# Mutating a minibinder against an Atopobiaceae dUTP diphosphatase

A methionine, set beside a proline in a surface loop, marks this site on dUTP diphosphatase from Atopobiaceae. The binder has 66 residues, arranged as an N-terminal loop and two helices. All structures are computed, and each mutation's effect is inferred from the predicted interface rather than measured.

Target sequence: MRITYTGREPRKAHDEDAAYDLTASINMPRTIKPMQSTTIPLGVRVMIPEGHVALVVPRSGLAFKHGITLLNSPGVIDPGYTGEVMARLVNLGDRPYTVAPGDRVAQLLLVKCKQAEWEWRDGAYFDATASERGDGGFGSTGR

Starting binder: SLNYTPKQEKLNAKFRKLGRRLIAEGEKAVDGLKAKGLITKEEQAKLHIEVHEAVEAAIRKLIAAH

This is the structural model for those sequences.
Amino acid sequence: MRITYTGREPRKAHDEDAAYDLTASINMPRTIKPMQSTTIPLGVRVMIPEGHVALVVPRSGLAFKHGITLLNSPGVIDPGYTGEVMARLVNLGDRPYTVAPGDRVAQLLLVKCKQAEWEWRDGAYFDATASERGDGGFGSTGR
Amino acid sequence: SLNYTPKQEKLNAKFRKLGRRLIAEGEKAVDGLKAKGLITKEEQAKLHIEVHEAVEAAIRKLIAAH
């Protein structure tokens, strides 16, 4: 699949990886204190083809080692969005974290997606087909 | 610009490596003081922030010089 872009090319660490690394497009480092968040521009604009979506997701290493995730996870980039890709980093750890220019701070995942045709029905339709699991999702009613 | 120049990318990489090293060493020293009972948990948390802010300031000066 060909993706038109401007700015920084999203890159995989390995050819077999599903997601592309996104880097912080900042001129100066930023420190994120515990329970604070900051918006980081990722230095790229993309044109997502119809029938697809791009998801901006956390890096597992940052989450696991530093408690850094995305407040807006997953970020959704629809075919109509052509602005700069942004991530809102949040520090859920107990220590500060400093983002440097060019740090890998998020990942881009390209997904093929289906479009739904929504059919409305009233609740009586669902009552007639209800199962134990269908309307008791947080606990079985038993017998 | 949405791109860094090749010169800027090389400098960014150097400054990232330096910054990570300085932060790791500073946090290790602070954690050592806590482990010896010389500071409280609140003082440790405050000193972690001070280490990060000092390294951030130093790296900002280096970037501004280039």
């Amino acid at each position: 699949m060909r993706i038109t872009y401007t700015g920084r090319e999203p890159r995989k660490a390995h050819d077999e990886d599903a997601a592309y690394d996104l880097t912080a497009s900042i001129n100066m480092p930023r420190t994120i204190k515990p329970m604070q968040s900051t918006t980081i521009p990722l230095g790229v604009r993309v044109m997502i083809p119809e029938g697809h979506v791009a998801l901006v997701v956390p890096r597992s290493g940052l989450a696991f080692k530093h408690g850094i995730t995305l407040l807006n996870s997953p970020g959704v980039i629809d075919p109509g969005y052509t602005g700069e890709v942004m991530a809102r980093l949040v520090n859920l750890g107990d220590r500060p974290y400093t983002v440097a220019p060019g740090d890998r701070v998020a990942q881009l995942l390209l997904v093929k997606c289906k479009q739904a045709e929504w059919e409305w029905r009233d609740g009586a339709y669902f009552d007639a087909t209800a199962s134990e699991r269908g309307d008791g999702g947080f606990g079985s009613t038993g017998r | 610009s949405l791109n860094y120049t090749p010169k800027q990318e090389k400098l960014n990489a150097k400054f990232r490596k330096l910054g990570r090293r300085l932060i790791a060493e500073g946090e290790k020293a602070v954690d050592g003081l806590k482990a010896k009972g010389l500071i409280t948990k609140e003082e440790q948390a405050k000193l972690h922030i001070e280490v990060h802010e000092a390294v951030e300031a130093a790296i900002r000066k280096l970037i501004a010089a280039h």

At the start, the binder's loop lies near target R8 and I26. Helix 1 runs past target D103, T98 and R95, while helix 2 covers target P96, T31, P29 and M28. Each step mutates the current lead, initially this design, and is compared with it. Residues belong to the binder unless marked as the target's.

## Step 1: Y4F + H52Y

Y4F + H52Y ranks far lower. In the current lead, Y4 hydrogen-bonds to target R8, A24 and I26, and H52 to target T98 and the backbone of target P96. The variant has no reliable placement, so the missing hydroxyl and the larger ring both remain suspects.

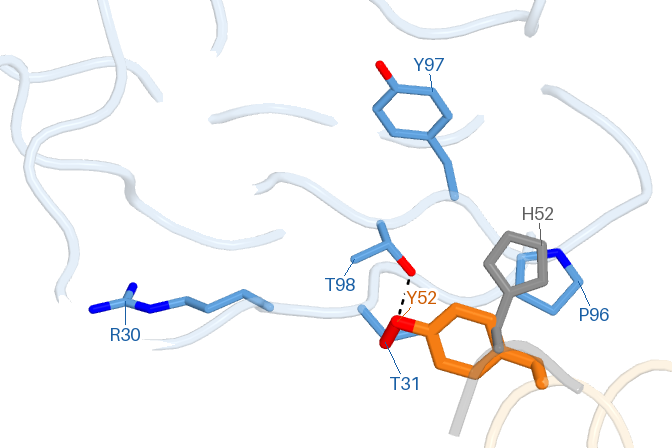
H52Y near target T31, P96, Y97 and T98, with the old side chain gray, the new one orange and target residues blue. Here and below, any dashes link polar atoms that lie close in one sampled model; the text goes by what most predictions agree on, which may be fewer bonds.

## Step 2: H52S + E56I

With H52S + E56I, the design ranks much lower, and its position on the target becomes uncertain. Serine is probably too short to span target P96 and T98 as histidine does. Isoleucine cannot supply the hydrogen bonds that E56 makes to the backbone and side chain of target T31.

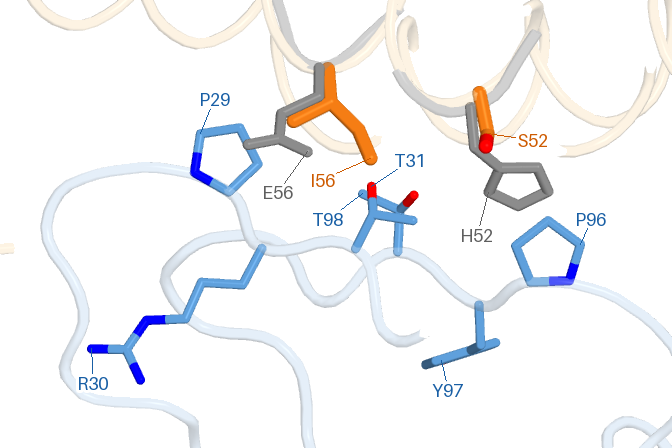
H52S + E56I overlaid on the earlier pose, near target P29, T31, P96 and T98.

## Step 3: R16Y + I63V

R16Y + I63V ranks about level and is not kept. Y16 gives up arginine's salt bridge to target D103 and backbone hydrogen bond to target P101, resting instead against target P29, A100 and P101. V63 still reaches target M28. Ring packing may offset the lost polar contacts.

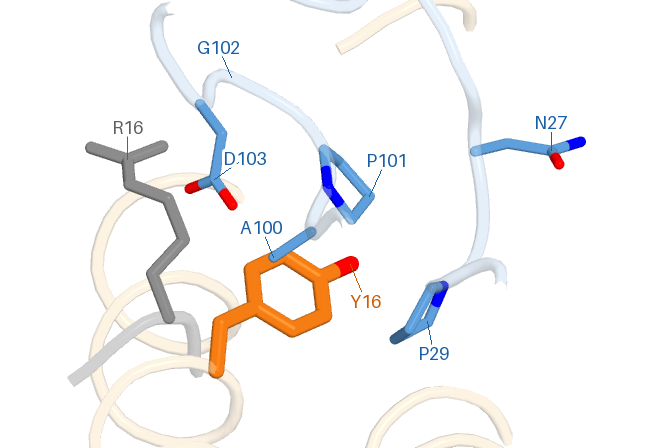
R16Y beside target P29, A100, P101 and D103.

## Step 4: H52Y + I63M

The pair H52Y + I63M ranks far lower and yields no dependable complex. I63M alters the contact with target M28. This second drop involving H52Y suggests that tyrosine fits poorly between target P96 and T98, though neither step isolates it.

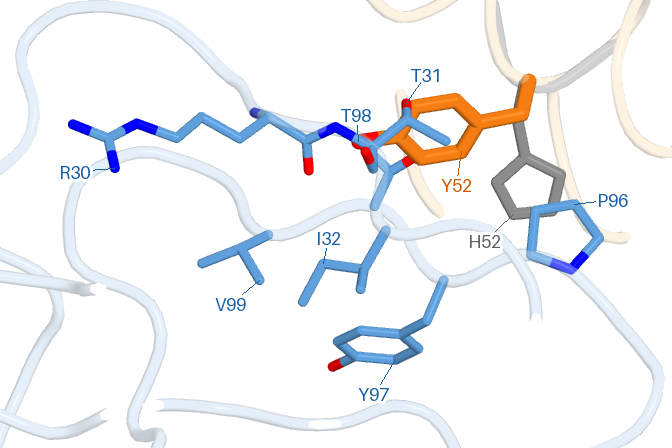
H52Y overlaid on the earlier pose, among target T31, P96, Y97 and T98.

## Step 5: I49Y + E56H

I49Y + E56H also ranks much lower, with no clear binding mode. Tyrosine adds bulk where I49 rests on target K33 and P96. Histidine, like isoleucine earlier, removes the carboxylate that bonds to target T31, a plausible shared cause.

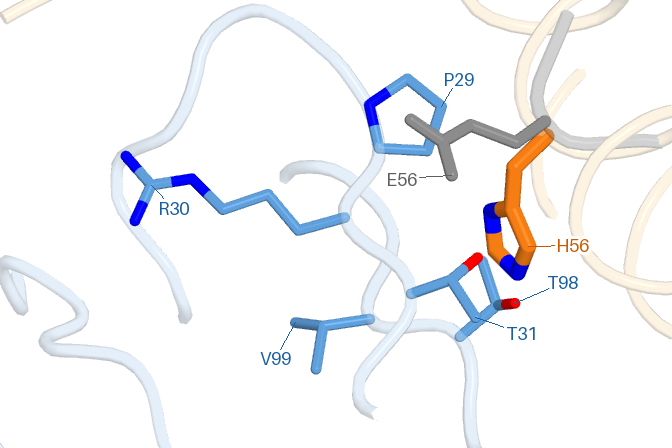
E56H overlaid on the earlier pose, next to target P29, R30 and T31.

## Step 6: E27D + R60D

After E27D + R60D, the binder ranks far lower and cannot be placed with confidence. D27 keeps its charge but has less reach toward target R95, the salt-bridge partner of E27. D60 lacks the long chain that arginine lays across target M28 and P29.

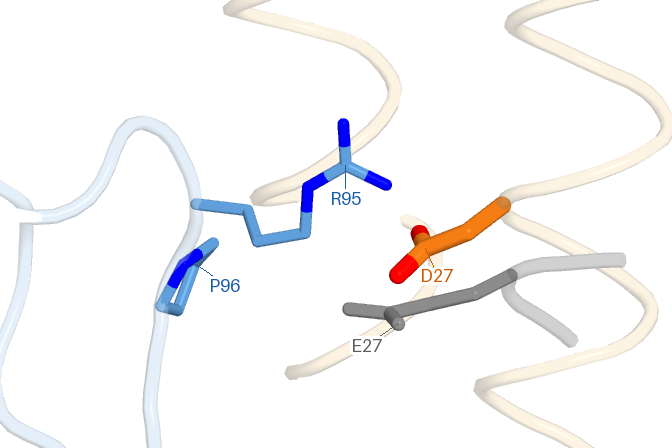
E27D with target R95 and P96.

## Step 7: E27R + I63M

E27R + I63M ranks much lower, again without a trustworthy pose. Arginine may repel target R95, which glutamate attracts. However, I63M also appears in step 4, so a flexible methionine against target M28 could contribute.

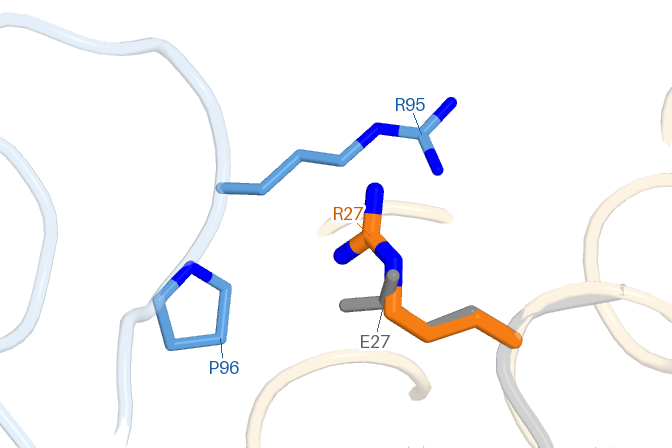
E27R overlaid on the earlier pose, near target R95 and P96.

## Step 8: I23D + L62E

The I23D + L62E variant ranks far lower, and its docking is unresolved. I23 lies against target T98, where burying a charge would probably be costly. L62 has no consistent target contact, so any effect there may be indirect.

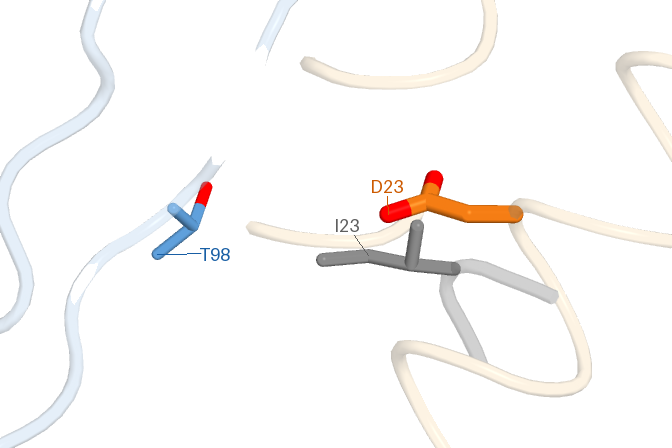
I23D beside target T98.

## Step 9: S1G + L22E

S1G + L22E ranks higher and becomes the current lead. Neither original residue holds a steady contact, nor does E22, but the G1 backbone now hydrogen-bonds to target E84. L2 shifts from target G43 and E84 to target S25 and I26, adding a backbone hydrogen bond to the serine, while Y4 loses its hydrogen bond to target R8. Glycine's flexibility may let the loop resettle, although L22E could also contribute.

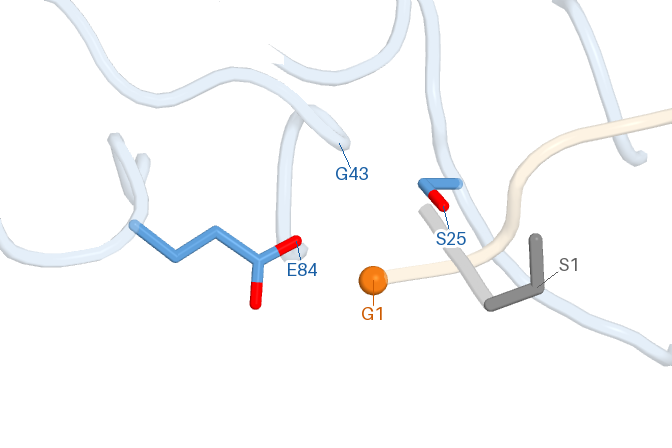
S1G near target S25, G43 and E84, with the old binder overlaid on the new pose.

## Step 10: R20F + A64P

R20F + A64P ranks far lower. Phenylalanine trades a salt bridge with target D103 for contact with target A100, and L2 loses packing on the target's S25–N27 stretch. A64 only grazes target M28, but proline may distort the end of helix 2. Either mutation could be responsible.

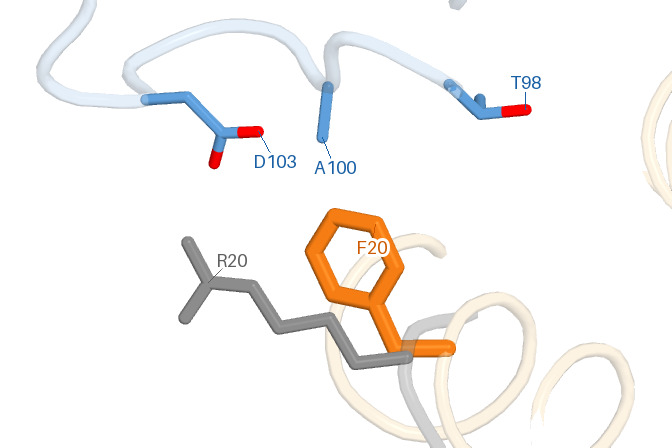
R20F among target T98, A100 and D103.

## Step 11: E9D + R60F

With E9D + R60F, the design ranks lower. D9 preserves the salt bridge to target R8. F60 still meets target M28 but loses arginine's packing and backbone hydrogen bond at target P29, and E56 releases the backbone of target T31. These losses point toward R60F without proving it.

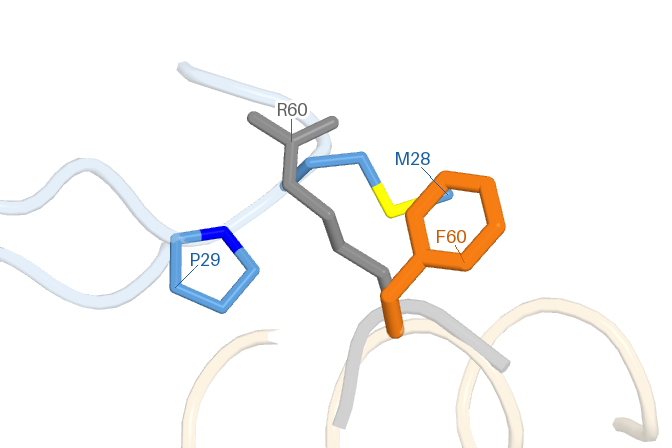
R60F beside target M28 and P29.

## Step 12: I23V + D31Q

I23V + D31Q ranks lower. The shorter valine no longer rests on target T98, and neutral glutamine forfeits the salt bridge to target R95. Each removes a contact without replacing it, so both may share the cost.

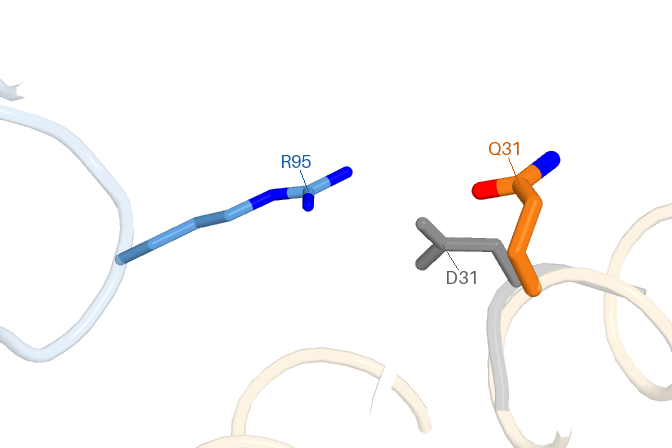
D31Q near target R95.

## Step 13: G19M + I23L

The G19M + I23L variant ranks higher and takes over as the current lead. M19 reaches target T98 and A100, where glycine offers no side chain. L23 only brushes target T98, and E27 loses its salt bridge to target R95. The new methionine packing plausibly outweighs these losses, though it is not tested alone.

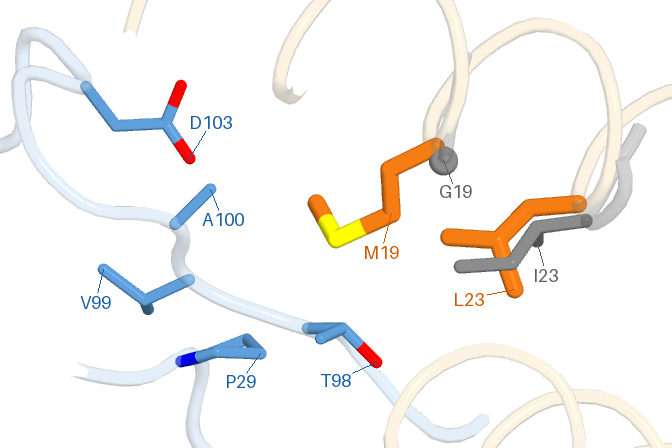
G19M + I23L with target P29, T98, V99, A100 and D103.

## Step 14: L2I + R60A

L2I + R60A ranks much lower, leaving no credible pose. Alanine removes the reach that lets R60 cover target M28 and hydrogen-bond to the backbone of target P29. Isoleucine branches close to the main chain and might disturb the backbone bond from L2 to target S25.

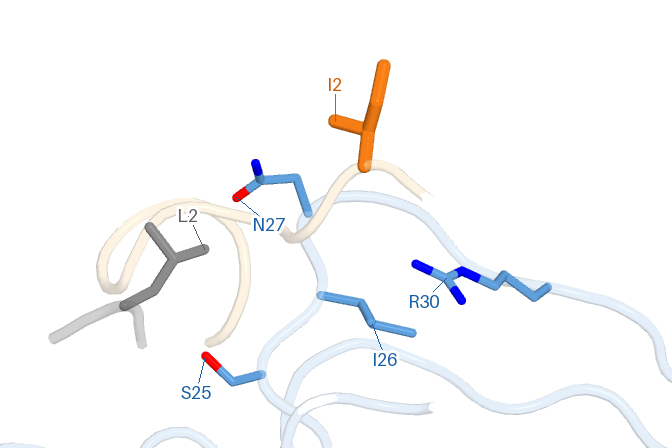
L2I overlaid on the earlier pose, near target S25, I26 and N27.

## Step 15: G1Y + M19Y

G1Y + M19Y ranks far lower. Where G1 makes only glancing contact, Y1 packs against target S25 and I26, and its backbone hydrogen-bonds to target S25 and E84. Y19 retains methionine's partners and adds a hydrogen bond to target T98. Although N3 leaves target G7, the contacts do not explain so large a drop.

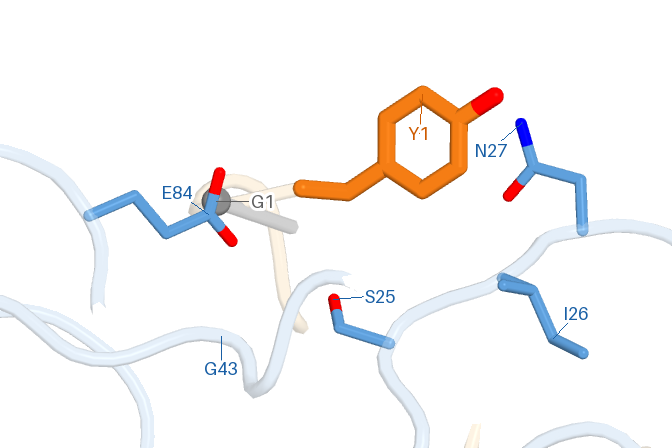
G1Y among target S25, I26, G43 and E84.

## Step 16: Y4W + M19S

Y4W + M19S leaves the rank essentially unchanged and is not carried forward. W4 loses the hydrogen bond to the backbone of target I26 but spreads from target R8 onto target S25, P101 and G102. S19 gives up target T98 and A100. R16 loses its salt bridge, while E27 regains its own. Gains and losses may cancel.

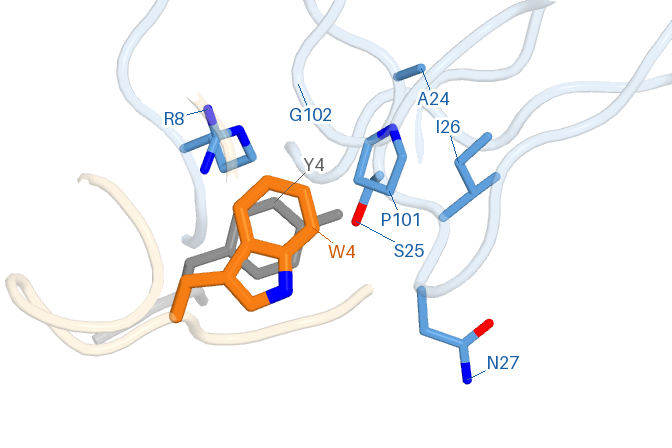
Y4W beside target R8, S25, I26, P101 and G102.

## What the predictions favor

The best design comes from step 13. It carries S1G + G19M + L22E + I23L and ranks far higher than the start, with a confidently predicted interface.

Final binder: GLNYTPKQEKLNAKFRKLMRRELAEGEKAVDGLKAKGLITKEEQAKLHIEVHEAVEAAIRKLIAAH

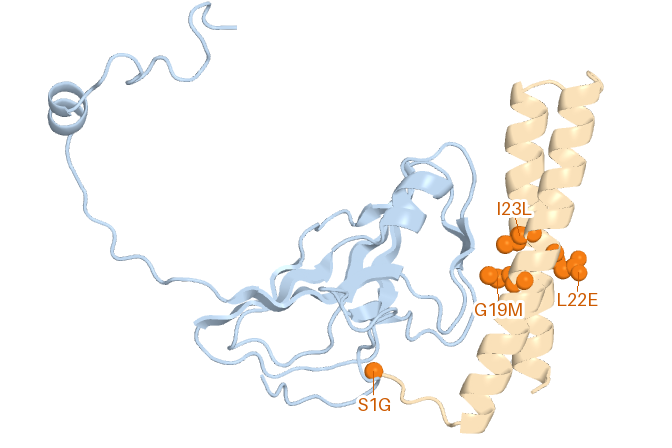
The whole final complex, with the target pale blue, the binder pale orange and side chains that differ from the start as orange spheres.

Because mutations come in pairs, preferences at single positions are inferences. On helix 2, the predictions favor side chains that both pack and hydrogen-bond to the target's backbone: histidine at 52 for target P96, glutamate at 56 for target T31, and arginine at 60 for target P29. Every variant replacing one of these ranks lower. Aliphatic residues at 49, 59 and 63 provide the surrounding packing.

On helix 1, they favor nonpolar coverage of target T98 from position 19 or 23, flanked by complementary charges: R20 for target D103, D31 for target R95, and an acid at 9 for target R8. The salt bridges of R16 and E27 appear more dispensable. In the loop, the favored arrangement has glycine at 1, a backbone bond from L2 to target S25, and tyrosine or possibly tryptophan at 4.

The predictions argue against an acid at 23, a positive charge facing target R95, proline in helix 2, and tyrosines at 1 and 19 together, even though those tyrosines add contacts.